# Fitting an antibody to the helices and loops of a DUF4158 domain

How do you grip a surface where greasy side chains, charges and exposed backbone lie side by side? Covering a hydrophobic patch can pay, but any polar group buried along with it needs a partner to replace water. That is our problem with this DUF4158 domain-containing protein from Actinomycetes.

Here is the target: MARTIDEDELIEHWSLAGAELTLLAGKRGPTKLACALLLKFHQRHGQFPRGRTDLPDDAVEFVAKVVKVPAADLALYSWEGRTFE

And here is the starting antibody Fv: VH: DVQLQESGPSLVKPSQTLSLTCSVTGDSGSSYGISWIRKFPGNRLEYMGYVLFMIFTFYNPSLKSRISITRDTSKNQYYLDLNSVTTEDTATYYCANLNNHYWGQGTLVTVSA VL: DIVLTQSPATLSVTPGNSVSLSCRASQSVSHFLHWYQQKSHESPRLLIKFAKILHSGIPSRFSGSGSGTDFTLSINSVETEDFGMYFCQQGRQIPLTFGGGTKLEIK

Predicted complex (target, then binder):
Amino acid sequence: MARTIDEDELIEHWSLAGAELTLLAGKRGPTKLACALLLKFHQRHGQFPRGRTDLPDDAVEFVAKVVKVPAADLALYSWEGRTFE
Amino acid sequence: DVQLQESGPSLVKPSQTLSLTCSVTGDSGSSYGISWIRKFPGNRLEYMGYVLFMIFTFYNPSLKSRISITRDTSKNQYYLDLNSVTTEDTATYYCANLNNHYWGQGTLVTVSA
Amino acid sequence: DIVLTQSPATLSVTPGNSVSLSCRASQSVSHFLHWYQQKSHESPRLLIKFAKILHSGIPSRFSGSGSGTDFTLSINSVETEDFGMYFCQQGRQIPLTFGGGTKLEIK
């Protein structure tokens, strides 16, 4: 059974606005979606995800709508190259 | 729990630079960042700037030519510099964690000749 | 800048009664509206985040509602420790801004 995140949890932990959206403004496609997810995961957990399996499907769908990138594009992102410096 | 404490001078002369330190202590798995907020006489609150992911700094545009926020990772401290102050910069200055769950107790800074 | 207008500026209430505080934004802030309490001689305390989500440790007599431009903080059965200032804050757009506050005082 896929993990289901309720709406309040999505809003609280996976919403993007303000500086986060400004930070992402120059990014596109898979990179924009991945960076958004890395930002919110790190905000919540204090560390970056080890890979795609650390990211709940409901969170990916929610963030994808916010940044206006298809959720499926996340498959194009290279997790080995993800360094937030 | 995260603990925050502001420190710095309580009196600054006009045209000088106001410099404050926010010391962050406590067991935290997050390095997400810090906000600087000030409260003027009359209870008006103003976001001055904040740090995202400990490295990305965002300033209130009304302060952008005067404000600088820097950090020392070895000391877990953040520094606020506000240049060319006037009496209108008299306020209680707070640092808070980025999501504003925890605030320092605040430090009153008076700008007076 | 997004202006947040809080009303009323002062609200007098007898303990035990319920109250609602209003915050109106000059343009939509979606659900990015947060509520703070500040009592005399204390730092601000987060009450409600994202319009309706009760922050951990805050009594359930506090609740929030609204989206877009019109928001309400409700306190059911006001207690004496609830008197003080209440501020709304929007996180939708830089610069982040606060409302002017509502003072809740004993009638």

Every structure and binding outcome here comes from computation, not measurement. Numbering runs sequentially along each chain. Antibody residues carry a heavy-chain or light-chain label; all others belong to the target. Each variant is made from the best design so far, the incumbent, and compared with it.

## 1. Heavy-chain 29, light-chain 91

When we model heavy-chain glycine 29 to lysine with light-chain glycine 91 to asparagine, the complex is stabilized. Both glycines only graze the target. The lysine, in CDR-H1, now lies against His45 and Gly46, while the asparagine, in CDR-L3, makes a backbone-to-backbone hydrogen bond with Gly18. Heavy-chain Asn99 also meets Gln43. Replacing glycine may both add surface and steady a loop, though we cannot divide the credit. Both changes go forward.

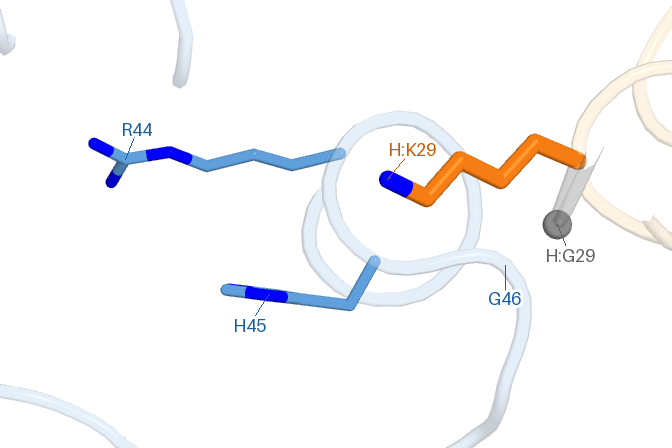
Heavy-chain glycine 29 to lysine near Arg44, His45 and Gly46, with the old side chain gray, the new orange and the target blue. These views use one predicted model apiece and draw its polar contacts as dashes; only those that persist from model to model count as bonds in the text.

## 2. Heavy-chain 56 and 99

Heavy-chain phenylalanine 56 to histidine with heavy-chain asparagine 99 to lysine likely disfavors complex formation. The histidine keeps the contact with Leu23 and adds Thr22. The lysine, in CDR-H3, still touches Gln43 and forms a salt bridge with Glu20, but sits close to the positive Lys40. That repulsion may offset the bridge, and heavy-chain Phe53 and Phe58 lose packing too. The incumbent stays.

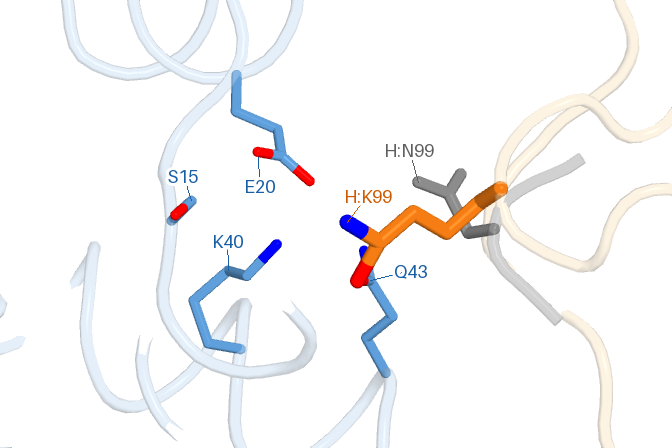
Heavy-chain asparagine 99 to lysine, with Glu20, Lys40 and Gln43.

## 3. Heavy-chain 50, light-chain 31

In the model, heavy-chain tyrosine 50 to glutamate with light-chain histidine 31 to tyrosine appears to boost binding. The glutamate, in CDR-H2, largely gives up Ala19, which heavy-chain Leu52 picks up. The new tyrosine, in CDR-L1, keeps the Ile11 packing and Ser15 hydrogen bond, and now packs against Ser15 too. A larger ring with a hydroxyl plausibly suits this half-greasy, half-polar spot, although either change could be responsible. We keep both.

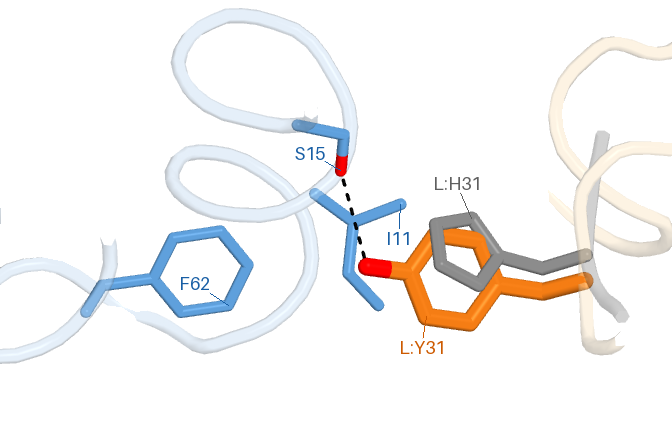
Light-chain histidine 31 to tyrosine, with Ile11, Ser15 and Phe62.

## 4. Heavy-chain 58, light-chain 50

With heavy-chain phenylalanine 58 to asparagine and light-chain phenylalanine 50 to valine, the complex is predicted to form far less readily. In the incumbent, the first ring covers Ala19, Thr22 and Leu23, and the second covers Ile11 and Glu12. The variant cannot be placed reliably, so we have no new contacts to read. Losing two broad nonpolar surfaces at once is a plausible cause. Both rings stay.

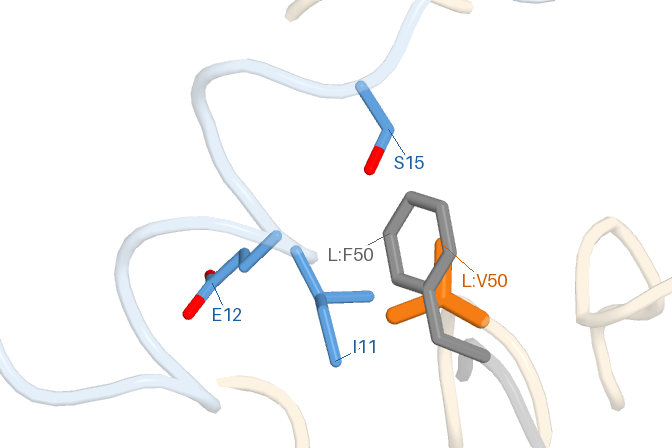
Light-chain phenylalanine 50 to valine, with Ile11, Glu12 and Ser15.

## 5. Heavy-chain 32, light-chain 32

Against the incumbent, heavy-chain tyrosine 32 to lysine with light-chain phenylalanine 32 to leucine ranks about equally for predicted binding. The tyrosine hydrogen-bonds to Glu20 and packs against Leu39 and Gln43; the lysine finds no lasting partner. The leucine only brushes the Ser15–Ala17 stretch that the ring covers. Perhaps a new salt bridge from light-chain Lys52 to Glu7 and packing of light-chain Arg92 on Leu21 compensate. Neither change is kept.

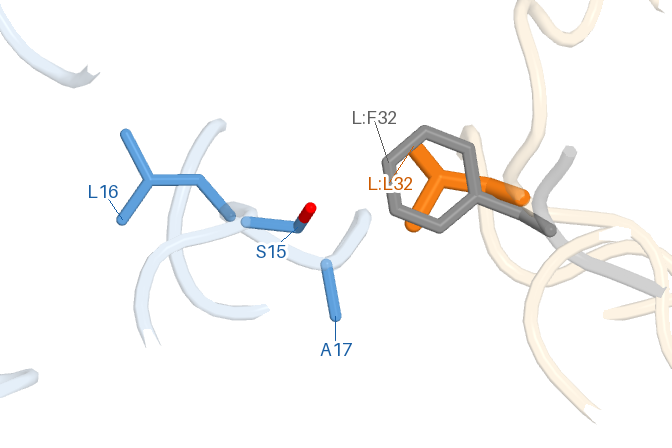
Light-chain phenylalanine 32 to leucine, with Ser15, Leu16 and Ala17.

## 6. Heavy-chain 32, light-chain 53

Heavy-chain tyrosine 32 to leucine with light-chain isoleucine 53 to threonine is predicted to leave the antibody less able to bind. The leucine holds none of the tyrosine's contacts, and heavy-chain Asn99 loses a hydrogen bond to Gln43. In CDR-L2, the isoleucine rests on Asp8 and Ile11, whereas threonine scarcely reaches Asp8. Since the previous variant tolerates losing the tyrosine, the smaller, more polar threonine is a suspect, though unproven. We keep the incumbent.

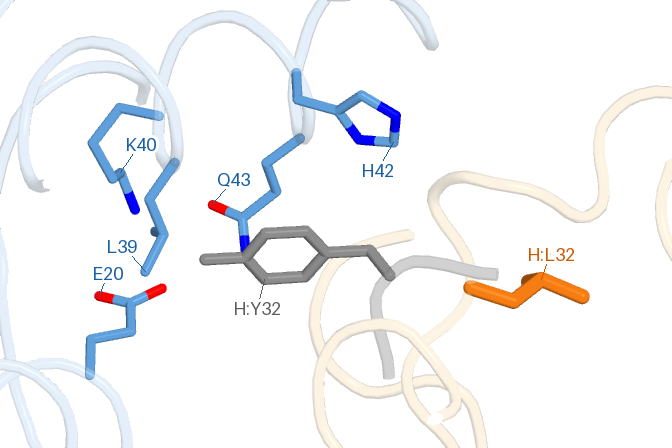
Heavy-chain tyrosine 32 to leucine, with Glu20, Leu39 and Gln43.

## 7. Heavy-chain 53 and 56

Modeling heavy-chain phenylalanine 53 to isoleucine with heavy-chain phenylalanine 56 to tryptophan stabilizes the complex. The isoleucine retains Leu39, His42 and Phe48 but releases Phe84, which the tryptophan takes up while keeping Leu23. The two CDR-H2 residues may share this hydrophobic patch more comfortably. Elsewhere, heavy-chain Ser28 gains a hydrogen bond to the Gly46 backbone and heavy-chain Glu50 settles on Ala19, though heavy-chain Asn99 loses a hydrogen bond to Gln43. This becomes the incumbent.

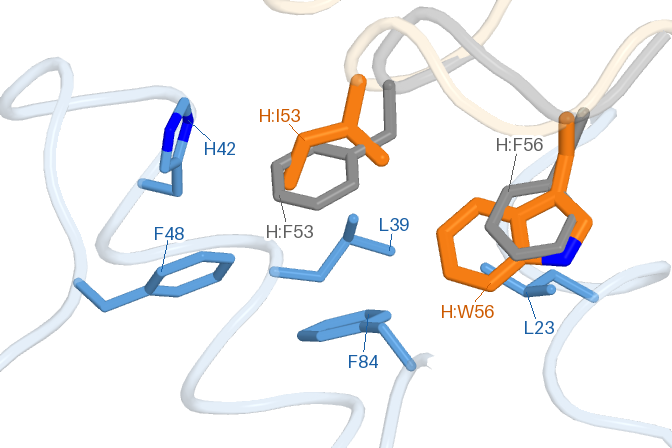
Heavy-chain phenylalanine 53 to isoleucine and phenylalanine 56 to tryptophan, with Leu23, Leu39, His42, Phe48 and Phe84.

## 8. Heavy-chain 30 and 32

Heavy-chain serine 30 to arginine with heavy-chain tyrosine 32 to asparagine likely leaves complex formation about unchanged. The arginine reaches the Arg44 backbone, where serine has no regular contact. The asparagine trades Glu20, Leu39 and Gln43 for hydrogen bonds to the backbone and side chain of His42. Meanwhile heavy-chain Ser28 lets go of Gly46. It looks like an even exchange of polar contacts, and we keep neither change.

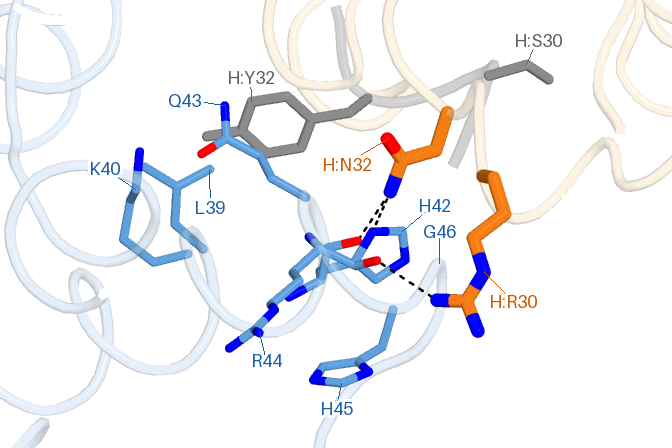
Heavy-chain serine 30 to arginine and tyrosine 32 to asparagine, with His42, Gln43 and Arg44.

## 9. Heavy-chain 53 and 56

Heavy-chain isoleucine 53 to phenylalanine with heavy-chain tryptophan 56 to serine appears roughly neutral in the model. Serine gives up Phe84 and nearly all of Leu23, but the restored phenylalanine covers Phe84 along with His42 and Phe48, releasing Leu39. So the tryptophan seems dispensable when its neighbor reaches Phe84, though the contacts do not explain why losing Leu23 costs so little. The incumbent holds.

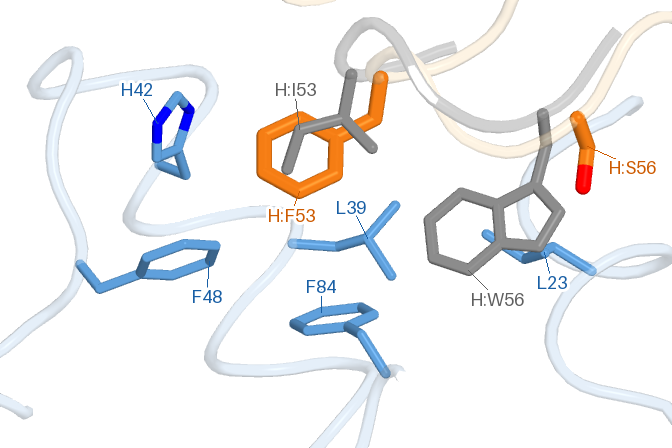
Heavy-chain isoleucine 53 to phenylalanine and tryptophan 56 to serine, with Leu23, Leu39, His42, Phe48 and Phe84.

## 10. Heavy-chain 54, light-chain 93

With heavy-chain methionine 54 to asparagine and light-chain glutamine 93 to aspartate, the modeled complex forms about as readily. Neither methionine nor asparagine engages the target consistently, and both glutamine and aspartate just skim Gly18. Heavy-chain Glu50 slips off Ala19, but these peripheral side chains probably have little to offer. Neither change goes forward.

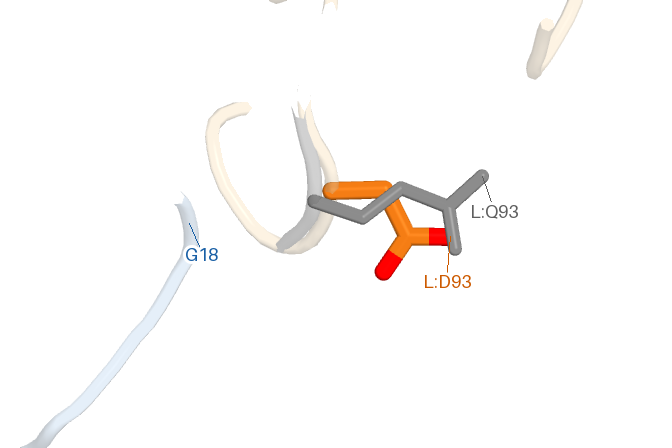
Light-chain glutamine 93 to aspartate, beside Gly18.

## 11. Heavy-chain 32, light-chain 92

Heavy-chain tyrosine 32 to asparagine with light-chain arginine 92 to phenylalanine ranks about level with the incumbent for predicted binding. The asparagine again swaps the tyrosine's partners for His42. The phenylalanine preserves the arginine's hydrogen bond to Gly18, understandably, since it runs from backbone to backbone. The incumbent stays.

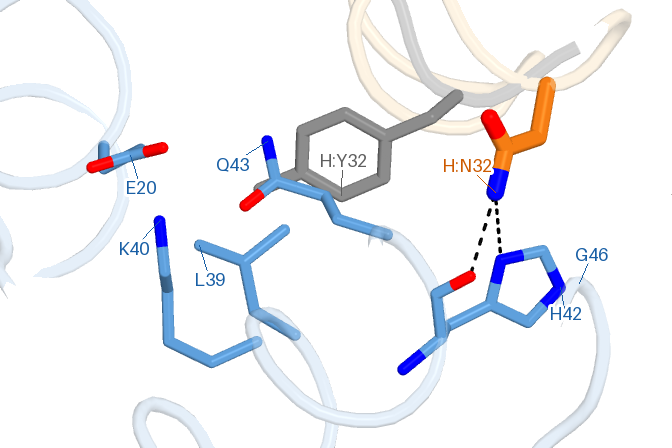
Heavy-chain tyrosine 32 to asparagine, with Glu20, Leu39, His42 and Gln43.

## 12. Heavy-chain 52, light-chain 93

Heavy-chain leucine 52 to phenylalanine with light-chain glutamine 93 to aspartate is expected to leave the antibody less able to bind. The ring keeps the leucine's contacts with Ala19, Glu20 and Leu39 and adds Leu23. Yet heavy-chain Tyr32 loses its bond to Glu20, and heavy-chain Ser28 leaves Gly46. The aspartate, still skimming Gly18, is tolerated in variant 10, so I suspect the ring crowds its surroundings. We discard the pair.

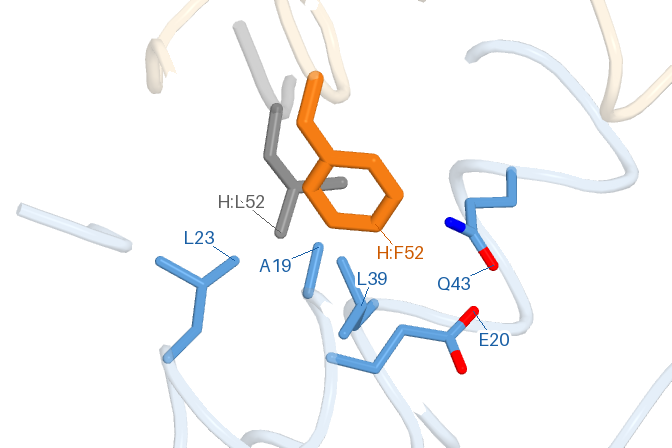
Heavy-chain leucine 52 to phenylalanine, with Ala19, Glu20, Leu23 and Leu39.

## 13. Heavy-chain 52, light-chain 94

When we model heavy-chain leucine 52 to phenylalanine with light-chain isoleucine 94 to serine, the complex is destabilized. This time the ring touches Ala19 and Leu23 but misses Glu20 and Leu39. The serine replaces packing on Gly18 and Ala19 with a hydrogen bond to the Ala19 backbone. Poor ring fit and lost nonpolar cover could each contribute. Neither change is kept.

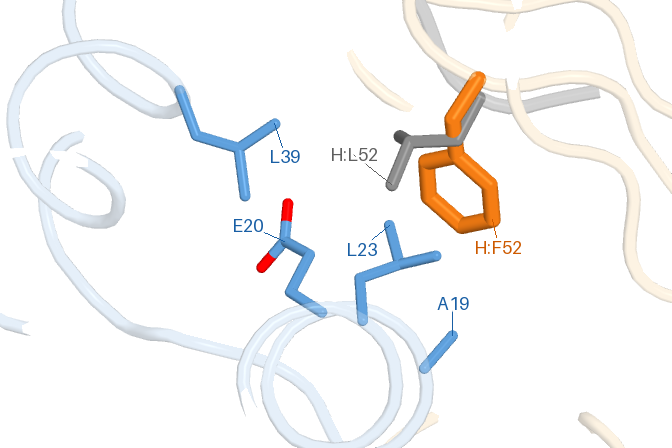
Heavy-chain leucine 52 to phenylalanine, with Ala19, Glu20, Leu23 and Leu39.

## 14. Heavy-chain 52, light-chain 92

Heavy-chain leucine 52 to phenylalanine with light-chain arginine 92 to phenylalanine is predicted to disfavor complex formation strongly. The heavy-chain ring gains Leu23 but loses Ala19, and the heavy-chain bonds to Glu20 and Gly46 disappear. The light-chain change keeps its Gly18 bond and is tolerated in variant 11. That points again to the heavy-chain ring, though the contacts do not explain so large a drop. The incumbent remains.

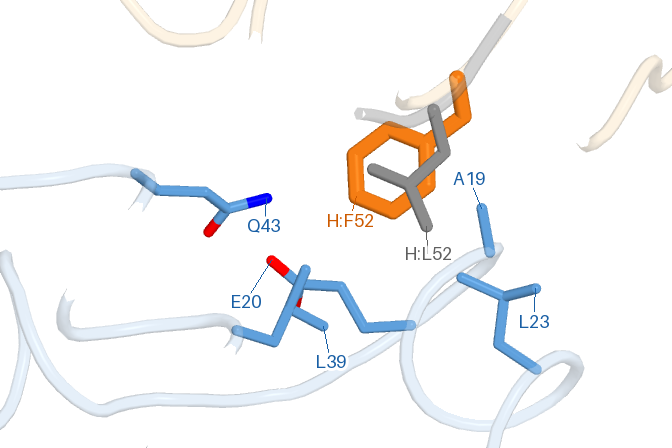
Heavy-chain leucine 52 to phenylalanine, with Ala19, Glu20, Leu23 and Leu39.

## 15. Heavy-chain 52 and 100

In the model, heavy-chain leucine 52 to asparagine with heavy-chain asparagine 100 to tyrosine appears to compromise binding. The new asparagine holds none of the leucine's contacts, and the Glu20 and Gly46 hydrogen bonds go too. The tyrosine turns a faint touch on Gln43 into a bond with its backbone, apparently too little compensation. Asparagine is similar to leucine in size, which suggests that greasiness matters here as well. We keep the incumbent.

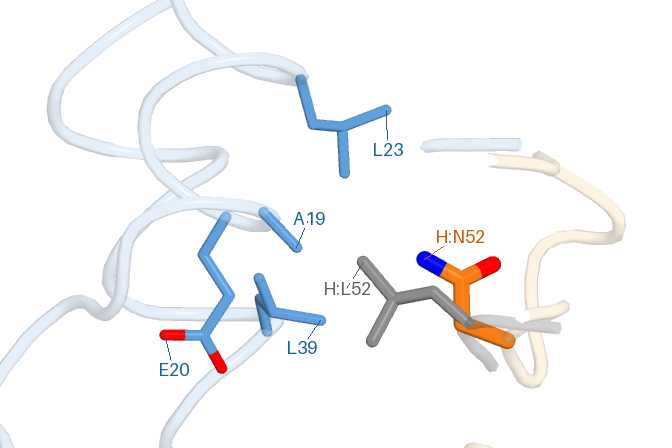
Heavy-chain leucine 52 to asparagine, with Ala19, Glu20, Leu23 and Leu39.

## 16. Heavy-chain 50, light-chain 31

With heavy-chain glutamate 50 to proline and light-chain tyrosine 31 to lysine, the modeled complex forms far less readily. The proline loses Ala19, and the lysine keeps Ile11 but drops the Ser15 hydrogen bond. The whole antibody shifts, bringing heavy-chain Ile53 against Glu20 and Leu23. Proline may distort the base of CDR-H2, but we cannot separate that from losing the tyrosine. Neither change goes forward.

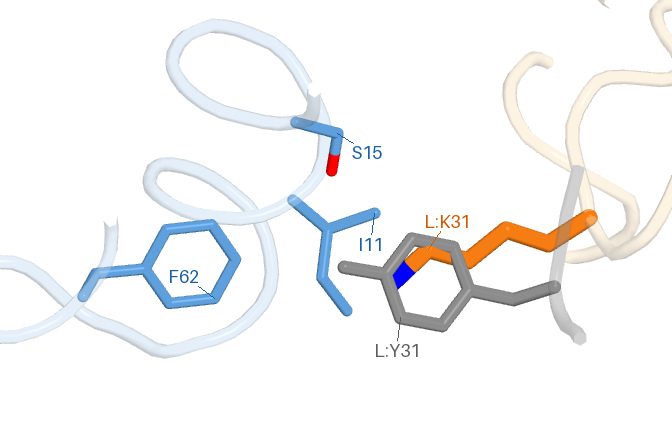
Light-chain tyrosine 31 to lysine, with Ile11, Ser15 and Phe62.

## What this target wants

The best design is variant 7: VH: DVQLQESGPSLVKPSQTLSLTCSVTGDSKSSYGISWIRKFPGNRLEYMGEVLIMIWTFYNPSLKSRISITRDTSKNQYYLDLNSVTTEDTATYYCANLNNHYWGQGTLVTVSA VL: DIVLTQSPATLSVTPGNSVSLSCRASQSVSYFLHWYQQKSHESPRLLIKFAKILHSGIPSRFSGSGSGTDFTLSINSVETEDFGMYFCQQNRQIPLTFGGGTKLEIK

It carries heavy-chain Lys29, Glu50, Ile53 and Trp56, and light-chain Tyr31 and Asn91. Its predicted binding is far better than the start's, with moderate confidence in the interface.

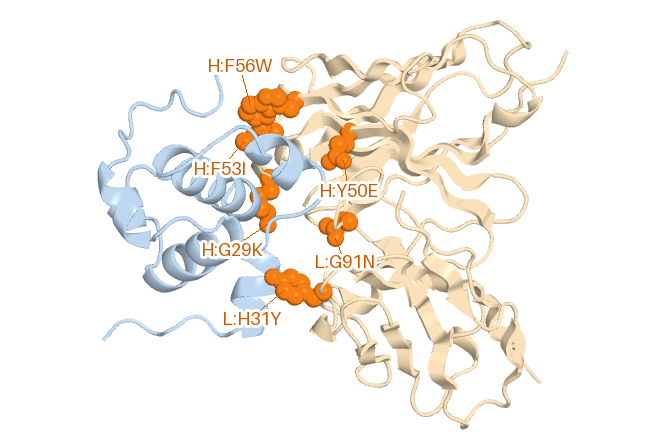
The final complex, with the target pale blue, the antibody pale orange and side chains that differ from the start as orange spheres.

The predictions favor a nonpolar CDR-H2: heavy-chain Leu52 against Ala19, Glu20 and Leu39, heavy-chain Phe58 over Ala19 and Thr22, and a heavy-chain 53 and 56 pair that covers Phe48 and Phe84. They also favor light-chain Tyr31, Phe50 and Ile53 along the Asp8–Ser15 stretch, with light-chain Lys49 paired to Glu12. The Gly18 loop takes backbone hydrogen bonds from light-chain 91 and 92, and cover from light-chain Ile94. Heavy-chain Lys29 finishes against Arg44, while heavy-chain 32 accepts tyrosine or asparagine.

Because the changes come in pairs, these assignments remain inferences. The clearest warning is against phenylalanine at heavy-chain 52, followed by asparagine there. The predictions also discourage lysine near Lys40, proline at heavy-chain 50 together with lysine at light-chain 31, and shrinking the heavy-chain 58 and light-chain 50 rings together.